# Nanobody designs against a polymerase beta nucleotidyltransferase domain-containing protein

The target is the polymerase beta nucleotidyltransferase domain-containing protein of Thermodesulforhabdus norvegica.

Target sequence: MDKERGLQAAIDILKERGAKRIVLFGSTAKGTHGRHSDIDLACEGIPPAQFFKVLGELLFTTGESIDLVDMREVKGTLRRRIEREGVLLYETK

Starting nanobody, numbered sequentially along the chain: QVQLVESGGGLVQPGRSLRLSCAASGYTLSLYIVAWYRQAPGKQRELVASILIDGETNYADSVKGRFTISRDNGKNTVYLQMNSLKPEDTAVYYCNVVLEDYWGQGTQVTVSS

Modelled complex:
């Protein structure tokens, strides 16, 4: 099950690159397209200037189809969905 | 064929404890990210706790300090220890292998005097 190991690797990379909070959404959220959908991650703490580079590193290293969103840019219905239904994977103490 | 079976729910008085179990066939749970969710009547399903492949755990704010998620690899089982139960914890509890979107039938927890 390479997708599970890919997700763990993505978490490790995000932590190393400064993420302070990581949430998985989509797979357990309303509107999921099924078990073959992208891995949808929301994070906080990655500098905006590095966001695209970090996403590229996730895709290259894991080989998985990953969407990464910055919680500072998430608003409205999507923000509420992530906050209510997302799976918390990491948060700094 | 994969099956997840939750057990350990029941009716308990406030302040008491319960331990829920999530047993799996067809999965080695230590290779997956596993989460507990709950759904109260008239509410949307909400995350309670998660355990990662490396054993790291995360909790919803409403249960921090009271609930503990754990895994016993020898029994291929994930647990949710629920202490200091409150009426607000009343819900059907589900375990889920997060990326596979597999759900069991759930186990009812009712906290009432």
């Amino acid at each position: 099950m390479d997708k599970e190991r890919g997700l763990q690797a993505a978490i490790d990379i995000l932590k190393e690159r400064g993420a302070k909070r990581i949430v998985l959404f989509g797979s357990t959220a309303k509107g999921t397209h099924g078990r073959h959908s992208d891995i949808d991650l929301a994070c906080e703490g990655i500098p905006p200037a590095q966001f695209f580079k970090v996403l590229g590193e996730l895709l290259f290293t894991t080989g998985e189809s990953i969407d990464l969103v910055d919680m500072r840019e998430v608003k409205g219905t999507l923000r509420r969905r992530i906050e209510r239904e997302g799976v918390l994977l990491y948060e700094t103490k | 064929q994969v099956q997840l079976v939750e057990s350990g729910g029941g009716l308990v008085q406030p302040g008491r404890s319960l331990r829920l179990s999530c047993a799996a066939s067809g999965y080695t749970l230590s290779l997956y990210i596993v989460a507990w969710y709950r759904q109260a009547p008239g509410k949307q399903r909400e995350l309670v706790a998660s355990i990662l492949i490396d054993g790291e755990t995360n909790y919803a704010d409403s249960v921090k300090g009271r609930f503990t998620i754990s895994r016993d690899n020898g029994k291929n089982t994930v647990y949710l220890q629920m202490n200091s139960l409150k009426p607000e914890d009343t819900a059907v509890y589900y375990c889920n292998v997060v990326l596979e979107d597999y759900w069991g039938q759930g186990t009812q927890v009712t906290v009432s005097s």

All structures and changes in binding described here are computed predictions, and none has been checked by measurement.

## Design 1: D101N

The nanobody's D101, in CDR3, has no steady contact with the target. With asparagine there, predicted binding is unchanged. N101 hydrogen-bonds to the backbone of target G31 and packs against that residue and H33, while binder I53 loses its packing on target Q8. The gains and losses may offset each other, and the starting nanobody remains the parent sequence.

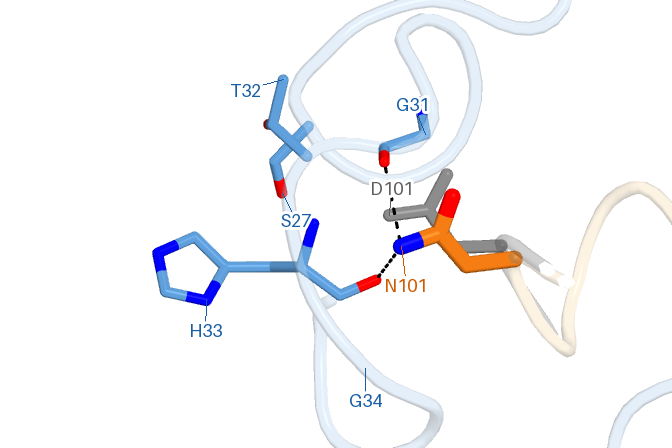
D101N near target G31 and H33, with the old side chain in gray, the new one in orange and target residues in blue. In every panel, a dashed line is a polar contact in that particular model; the discussion ignores those that don't recur across predictions.

## Design 2: L99N

L99 in CDR3 rests against target K3, E4, L7 and L24. Replacing it with asparagine greatly reduces predicted binding, and the complex can no longer be modelled with confidence. There are no reliable new contacts to read, but a polar amide is probably a poor substitute for leucine beside the target's two leucines. L99 stays.

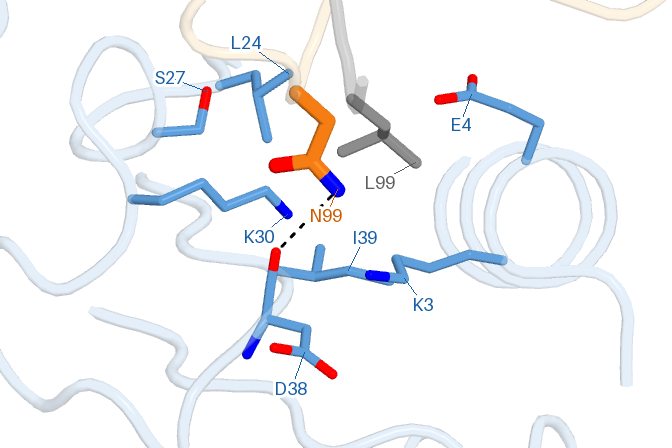
L99N with target K3, E4 and L24 among the surrounding residues.

## Design 3: I33F

I33 in CDR1 packs against target L7, and its backbone hydrogen-bonds to target E4. The phenylalanine variant is expected to be a stronger binder and becomes the parent sequence.

F33 keeps the hydrogen bond and spreads across E4, L7, Q8 and I11 on the target's helix, reaching L89 on a neighbouring strand. The ring likely covers a largely nonpolar patch that isoleucine only partly fills. Elsewhere, binder D101 comes to touch target K30.

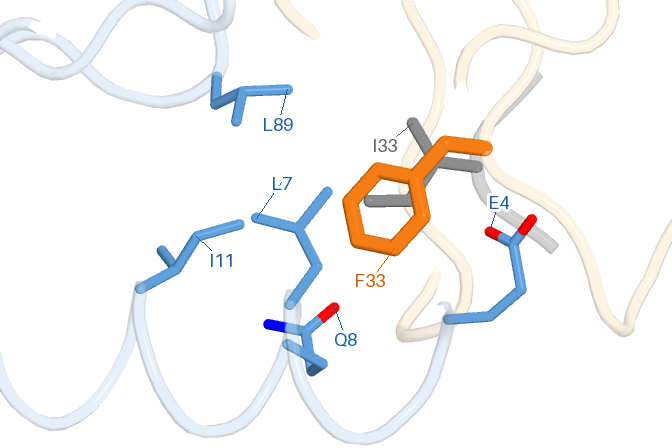
I33F beside target E4, L7, Q8, I11 and L89.

## Design 4: L52Y and D101Y

Tyrosine replaces both L52 in CDR2, which packs against target I11 and L89, and D101 in CDR3, which touches target K30. Predicted binding is sharply reduced, and no dependable binding arrangement emerges. A large ring at position 52 could crowd the patch that F33 already occupies, but the effects of the two replacements cannot be separated. Neither is kept.

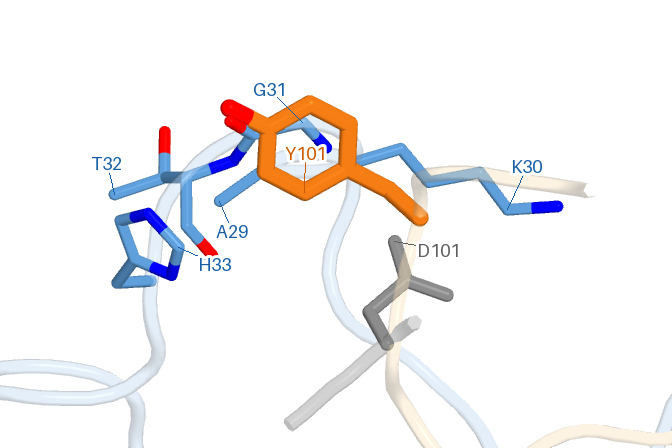
D101Y near target K30, G31 and H33, with the variant laid onto the parent sequence's pose.

## Design 5: D54N

D54 in CDR2 packs against and hydrogen-bonds to target Q8, and it lies close to the negative charge of target D12. Predicted binding improves with asparagine, so this replacement joins I33F in the parent sequence.

N54 still packs against Q8, although the hydrogen bond is absent. Since asparagine is about the size of aspartate but uncharged, the likeliest explanation is relief of the repulsion from D12.

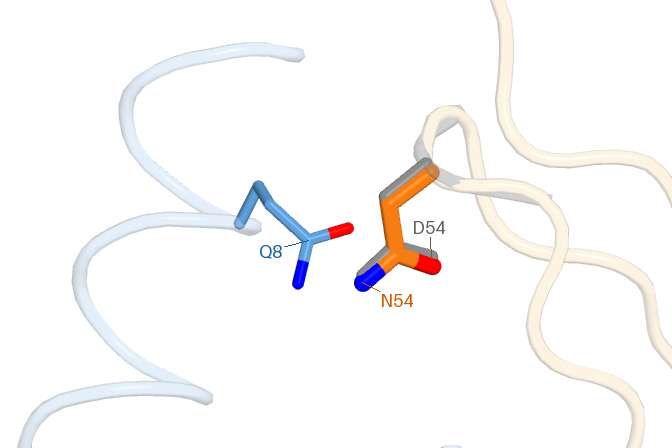
D54N next to target Q8.

## Design 6: F33I and I53P

This design returns F33, which spans the target's helix and L89, to isoleucine. It also puts proline in place of CDR2's I53, which packs against target E4, R5 and Q8. The result is expected to be a much weaker binder and is set aside.

I33 retains the backbone bond to E4 but packs only against L7 and L89. P53 touches just Q8, and binder N54 loses its packing there. Thinner coverage of the helix probably accounts for the decline, though this pair does not show how much each replacement contributes.

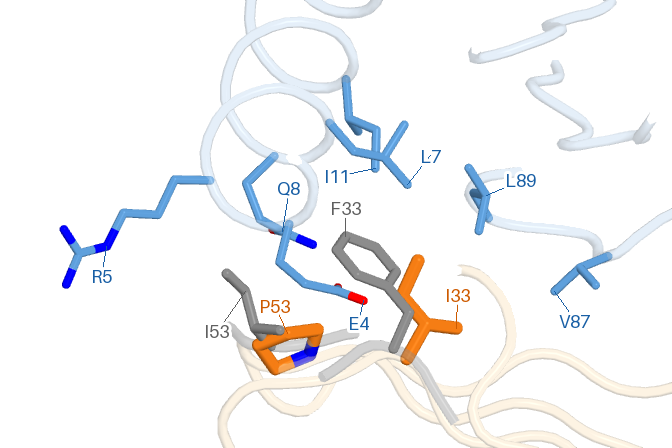
F33I and I53P among target E4, R5, L7, Q8, I11 and L89.

## Design 7: Y32K and N58S

Y32 in CDR1, which packs against target E4, becomes lysine. N58 in CDR2, which packs against target L88 and L89 and hydrogen-bonds to the backbone of both, becomes serine. Together they reduce predicted binding, and the parent sequence stands.

K32 forms a salt bridge with E4, while the shorter S58 keeps only the packing on L88 and the bond to L89. Binder F33 loses its bond to E4 and its contact with L89, and framework Y37 loses its bond to the backbone of target E85. The salt bridge and new backbone bonds from binder I53 and N54 to target Q8 apparently fail to compensate. Either replacement could be responsible.

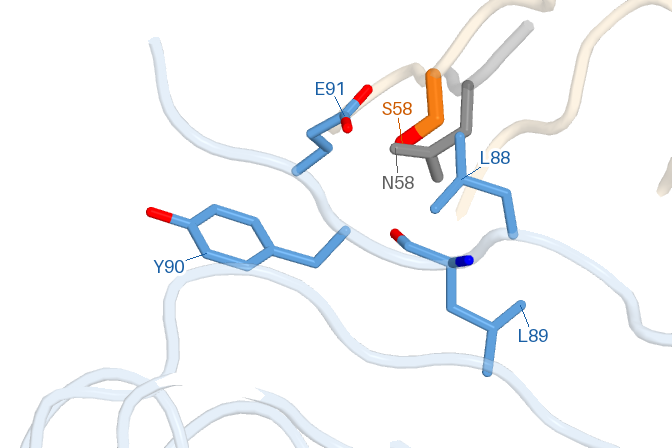
N58S alongside target L88, L89, Y90 and E91.

## Design 8: E100D and D101N

Both replacements fall in CDR3, where E100 sits near the like charge of target E4 and D101 only grazes target K30. Predicted binding is improved, and the parent sequence now carries I33F, D54N, E100D and D101N.

D100 is still close to E4, N101 has no steady target contact, and binder N54 gains a backbone hydrogen bond to target Q8. The contacts offer no clear explanation. Shortening one acidic side chain and neutralizing the other may ease repulsion, but E100D is not tested alone, and D101N alone made no predicted difference to the starting nanobody.

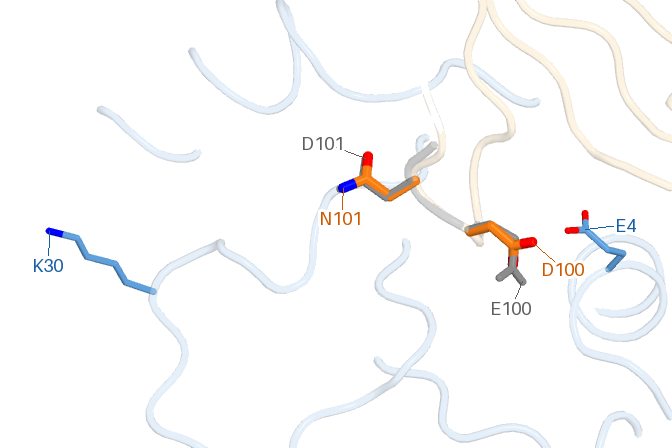
E100D and D101N with target E4 and K30.

## Design 9: V98I

V98 in CDR3 packs against V87 on a target strand. Isoleucine adds a single carbon, and predicted binding is greatly reduced. I98 only brushes target L24, T28 and V87, while binder I53 shifts from target R5 toward E4 and binder N101 bonds to the backbone of target G31. The longer side chain may be unable to seat as valine does, although these small rearrangements do not fully explain so large an effect. Valine is retained.

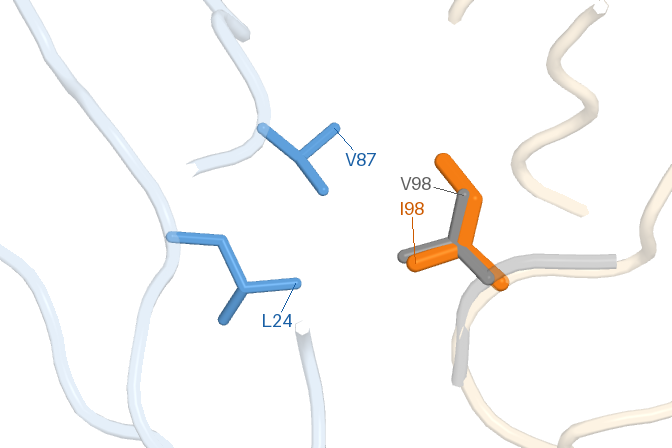
V98I near target L24 and V87.

## Design 10: Y32K and V98I

Here lysine replaces Y32, which lies against target E4, and isoleucine replaces V98, which lies against target V87. The pair is expected to give a weaker binder than the parent sequence and is not carried forward.

K32 again makes a salt bridge with E4, and this time I98 does pack against V87. However, binder F33 loses its backbone bond to E4 and its packing on target L89. The predicted loss is milder than with V98I alone, so lysine may partly offset that replacement without recovering the original fit.

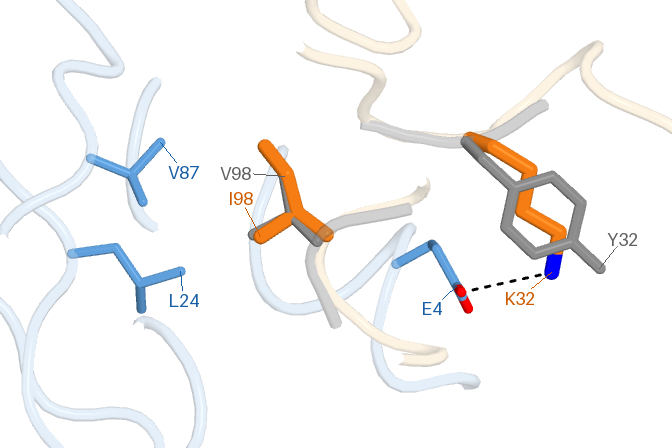
Y32K and V98I with target E4, L24 and V87.

## Design 11: F33I

F33, in contact with target E4, L7, Q8, I11 and L89, is changed back to isoleucine with no other replacement. Predicted binding falls steeply, so phenylalanine stays.

I33 keeps the backbone bond to E4 but packs against L7 alone, and binder N54 loses its backbone bond to target Q8. This isolates the value of the ring, which likely comes from the breadth of its packing. It also shows that the decline in design 6 need not have come from proline.

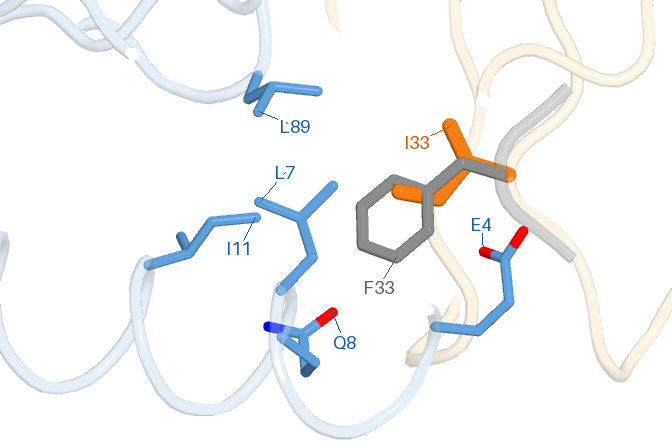
F33I facing target E4, L7, Q8, I11 and L89.

## Design 12: L99Y

Tyrosine takes the place of L99, which packs against target K3, E4, L7 and L24. This variant is expected to be a far weaker binder, and the parent sequence keeps leucine.

Y99 holds on to K3, E4 and L7 but misses L24. Binder F33 also loses its bond to E4, and binder I53 moves off target R5 and Q8 onto E4. Taken with L99N, this suggests that the site needs both the shape and the nonpolar character of leucine.

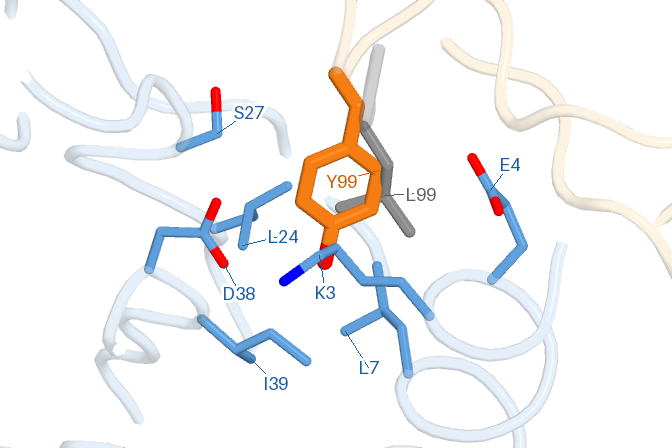
L99Y with target K3, E4, L7 and L24 among the surrounding residues.

## Design 13: L31N

L31 in CDR1 makes only glancing contact with target E4. Asparagine leaves predicted binding essentially unchanged and is not adopted. N31 touches E4 just as lightly, which suggests that this side chain lies at the edge of the interface, where polarity matters little.

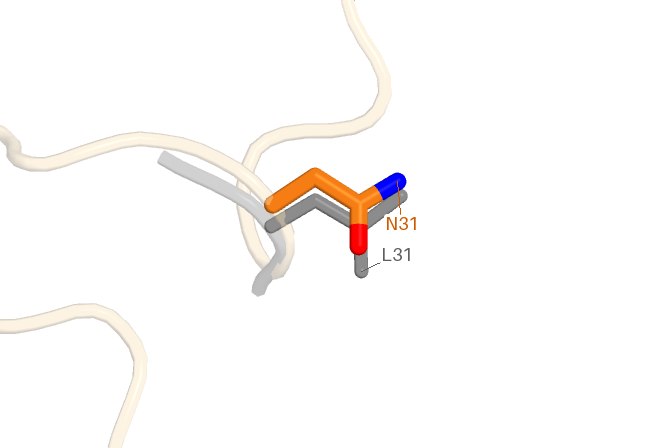
L31N, with no target residue close enough to be drawn.

## Design 14: N58A and V98I

Alanine replaces N58, which packs against and hydrogen-bonds to the target's L88–L89 stretch, while isoleucine replaces V98 beside target V87. Predicted binding is reduced, and both replacements are dropped.

A58 cannot form side-chain hydrogen bonds and keeps only the packing on L88. I98 skims target L24, V87 and L89. Binder F33 loses its bond to target E4 and its contact with L89, although binder L52 gains packing on target I11 and I53 gains a backbone bond to target Q8. V98I alone gives a larger predicted loss, so the cost of N58A, if any, is unresolved.

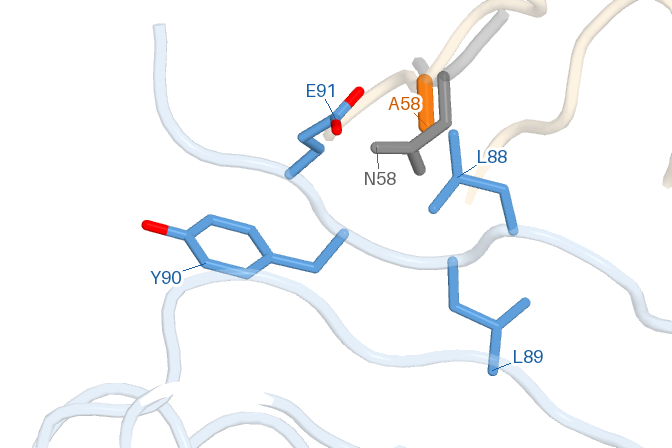
N58A alongside target L88, L89, Y90 and E91.

## Design 15: E56D

E56 in CDR2 forms a salt bridge with target K15. Shortening it to aspartate makes no appreciable difference to predicted binding, and the parent sequence keeps glutamate. D56 preserves the salt bridge, probably because the flexible lysine can reach an acid of either length.

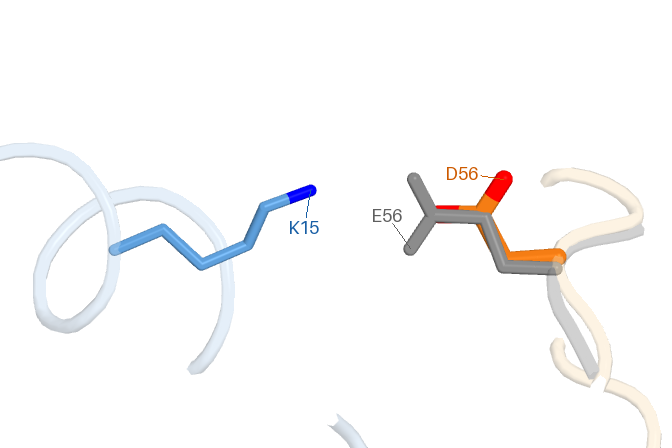
E56D next to target K15.

## Design 16: G55D

G55 in CDR2 has no lasting contact with the target. With aspartate in its place, predicted binding stays about level. D55 finds no steady partner either, and the neighbouring N54 loses its backbone bond to target Q8. The added charge presumably lies too far from the target to matter. Glycine remains.

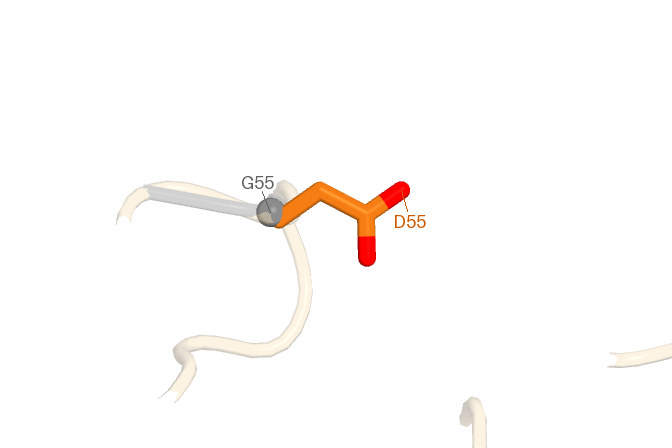
G55D, with no target residue near enough to be shown.

## Design 17: L31R

Arginine replaces L31, the CDR1 residue that lightly touches target E4. Predicted binding is unchanged, as is the parent sequence. R31 only grazes E4 and forms no salt bridge, so a positive charge here seems poorly placed to use that acidic residue.

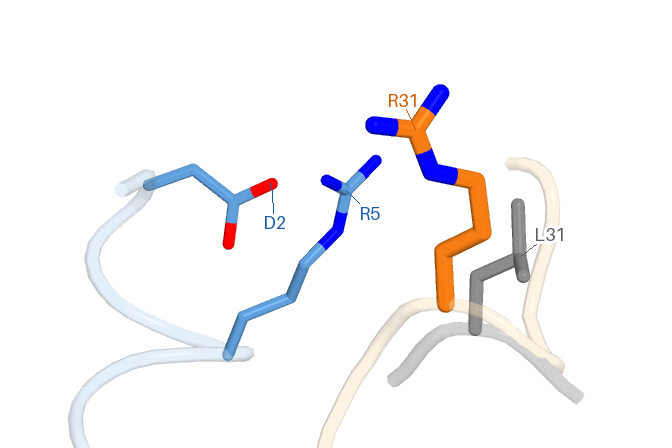
L31R near target D2 and R5.

## Design 18: F33S

Serine replaces F33, whose ring lies across target E4, L7, Q8, I11 and L89. The variant is expected to be a much weaker binder and is not kept.

S33 retains the backbone bond to E4 and adds a side-chain hydrogen bond to it, but all of the ring's packing disappears. Binder N54 also loses its backbone bond to target Q8. In agreement with the isoleucine variants, broad nonpolar coverage appears to be what counts here, and an extra hydrogen bond does not replace it.

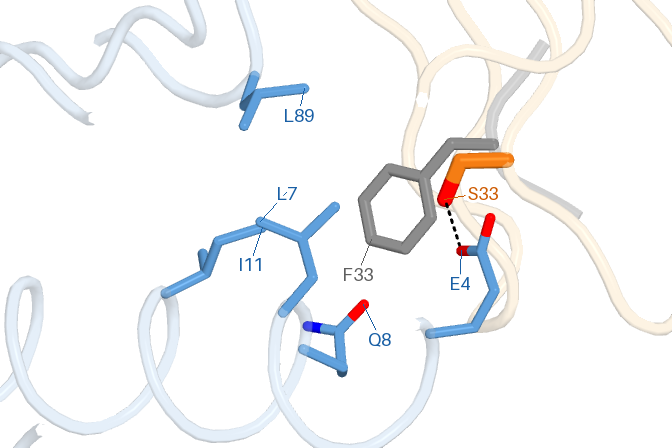
F33S opposite target E4, L7, Q8, I11 and L89.

## Design 19: L31F

L31, with its faint contact to target E4, becomes phenylalanine. Predicted binding is about the same, and leucine is retained. F31 makes no firmer contact with E4; elsewhere, binder L52 gains packing on target I11 and N54 loses its backbone bond to target Q8. Polar, charged and aromatic replacements all behave alike at position 31, probably because it hardly engages the target.

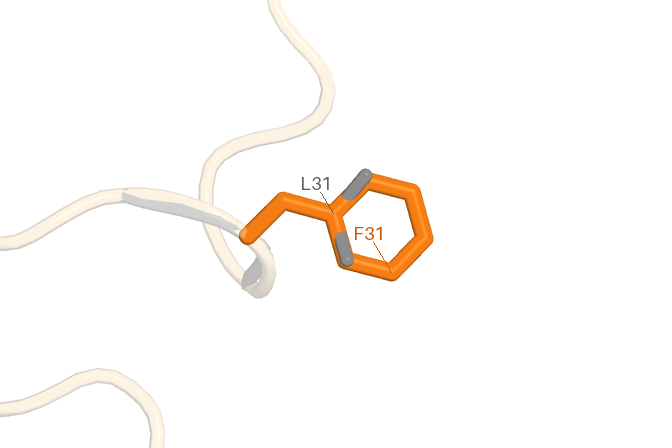
L31F, with no target residue within drawing range.

## The resulting nanobody

The best overall is design 8, which carries I33F, D54N, E100D and D101N. Its interface is modelled with confidence, and its predicted binding is greatly improved over the starting nanobody.

Final sequence: QVQLVESGGGLVQPGRSLRLSCAASGYTLSLYFVAWYRQAPGKQRELVASILINGETNYADSVKGRFTISRDNGKNTVYLQMNSLKPEDTAVYYCNVVLDNYWGQGTQVTVSS

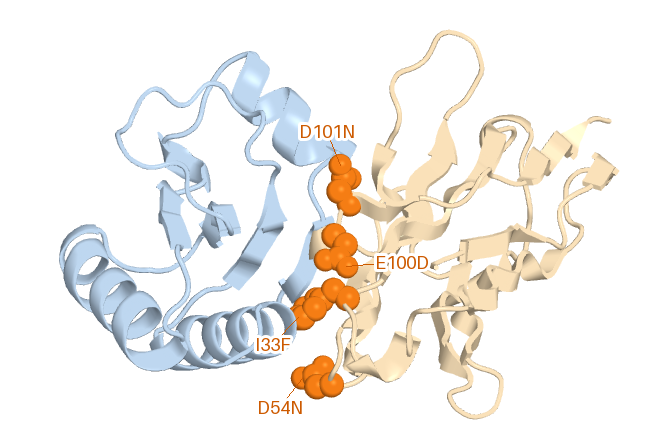
The whole final complex, with the target in pale blue, the binder in pale orange and the side chains changed by I33F, D54N, E100D and D101N as orange spheres.

## What the predictions favor against this target

The predictions favor close nonpolar packing on the target's helix from K3 to I11 and on the strand residues L24, V87 and L89. Binder position 33 does best with phenylalanine, which bridges the helix and L89, while isoleucine and serine cover too little. Position 99 favors leucine over asparagine or tyrosine, and position 98 favors valine over even the slightly larger isoleucine.

Around that core, a neutral amide is preferred to an acid at binder position 54, near target D12, and either acid at position 56 pairs with target K15. D100 and N101 are favored as a pair, for reasons that remain unclear. Positions 31 and 55 tolerate the replacements tried but offer no predicted gain.

The model also has binder S50 and N58 bonding to the backbone of the target's L88–L89 stretch. Framework Y37, Q44 and L47 meet the target between R84 and L88, and framework K64 pairs with target E91. None of these positions is tested on its own, so keeping them is the cautious choice. Y32K, L52Y, I53P, N58S, N58A and D101Y appear only in pairs with reduced predicted binding, and their individual effects are unknown. Above all, the predictions argue against giving up the fit at positions 33, 98 and 99, even for a new hydrogen bond or salt bridge.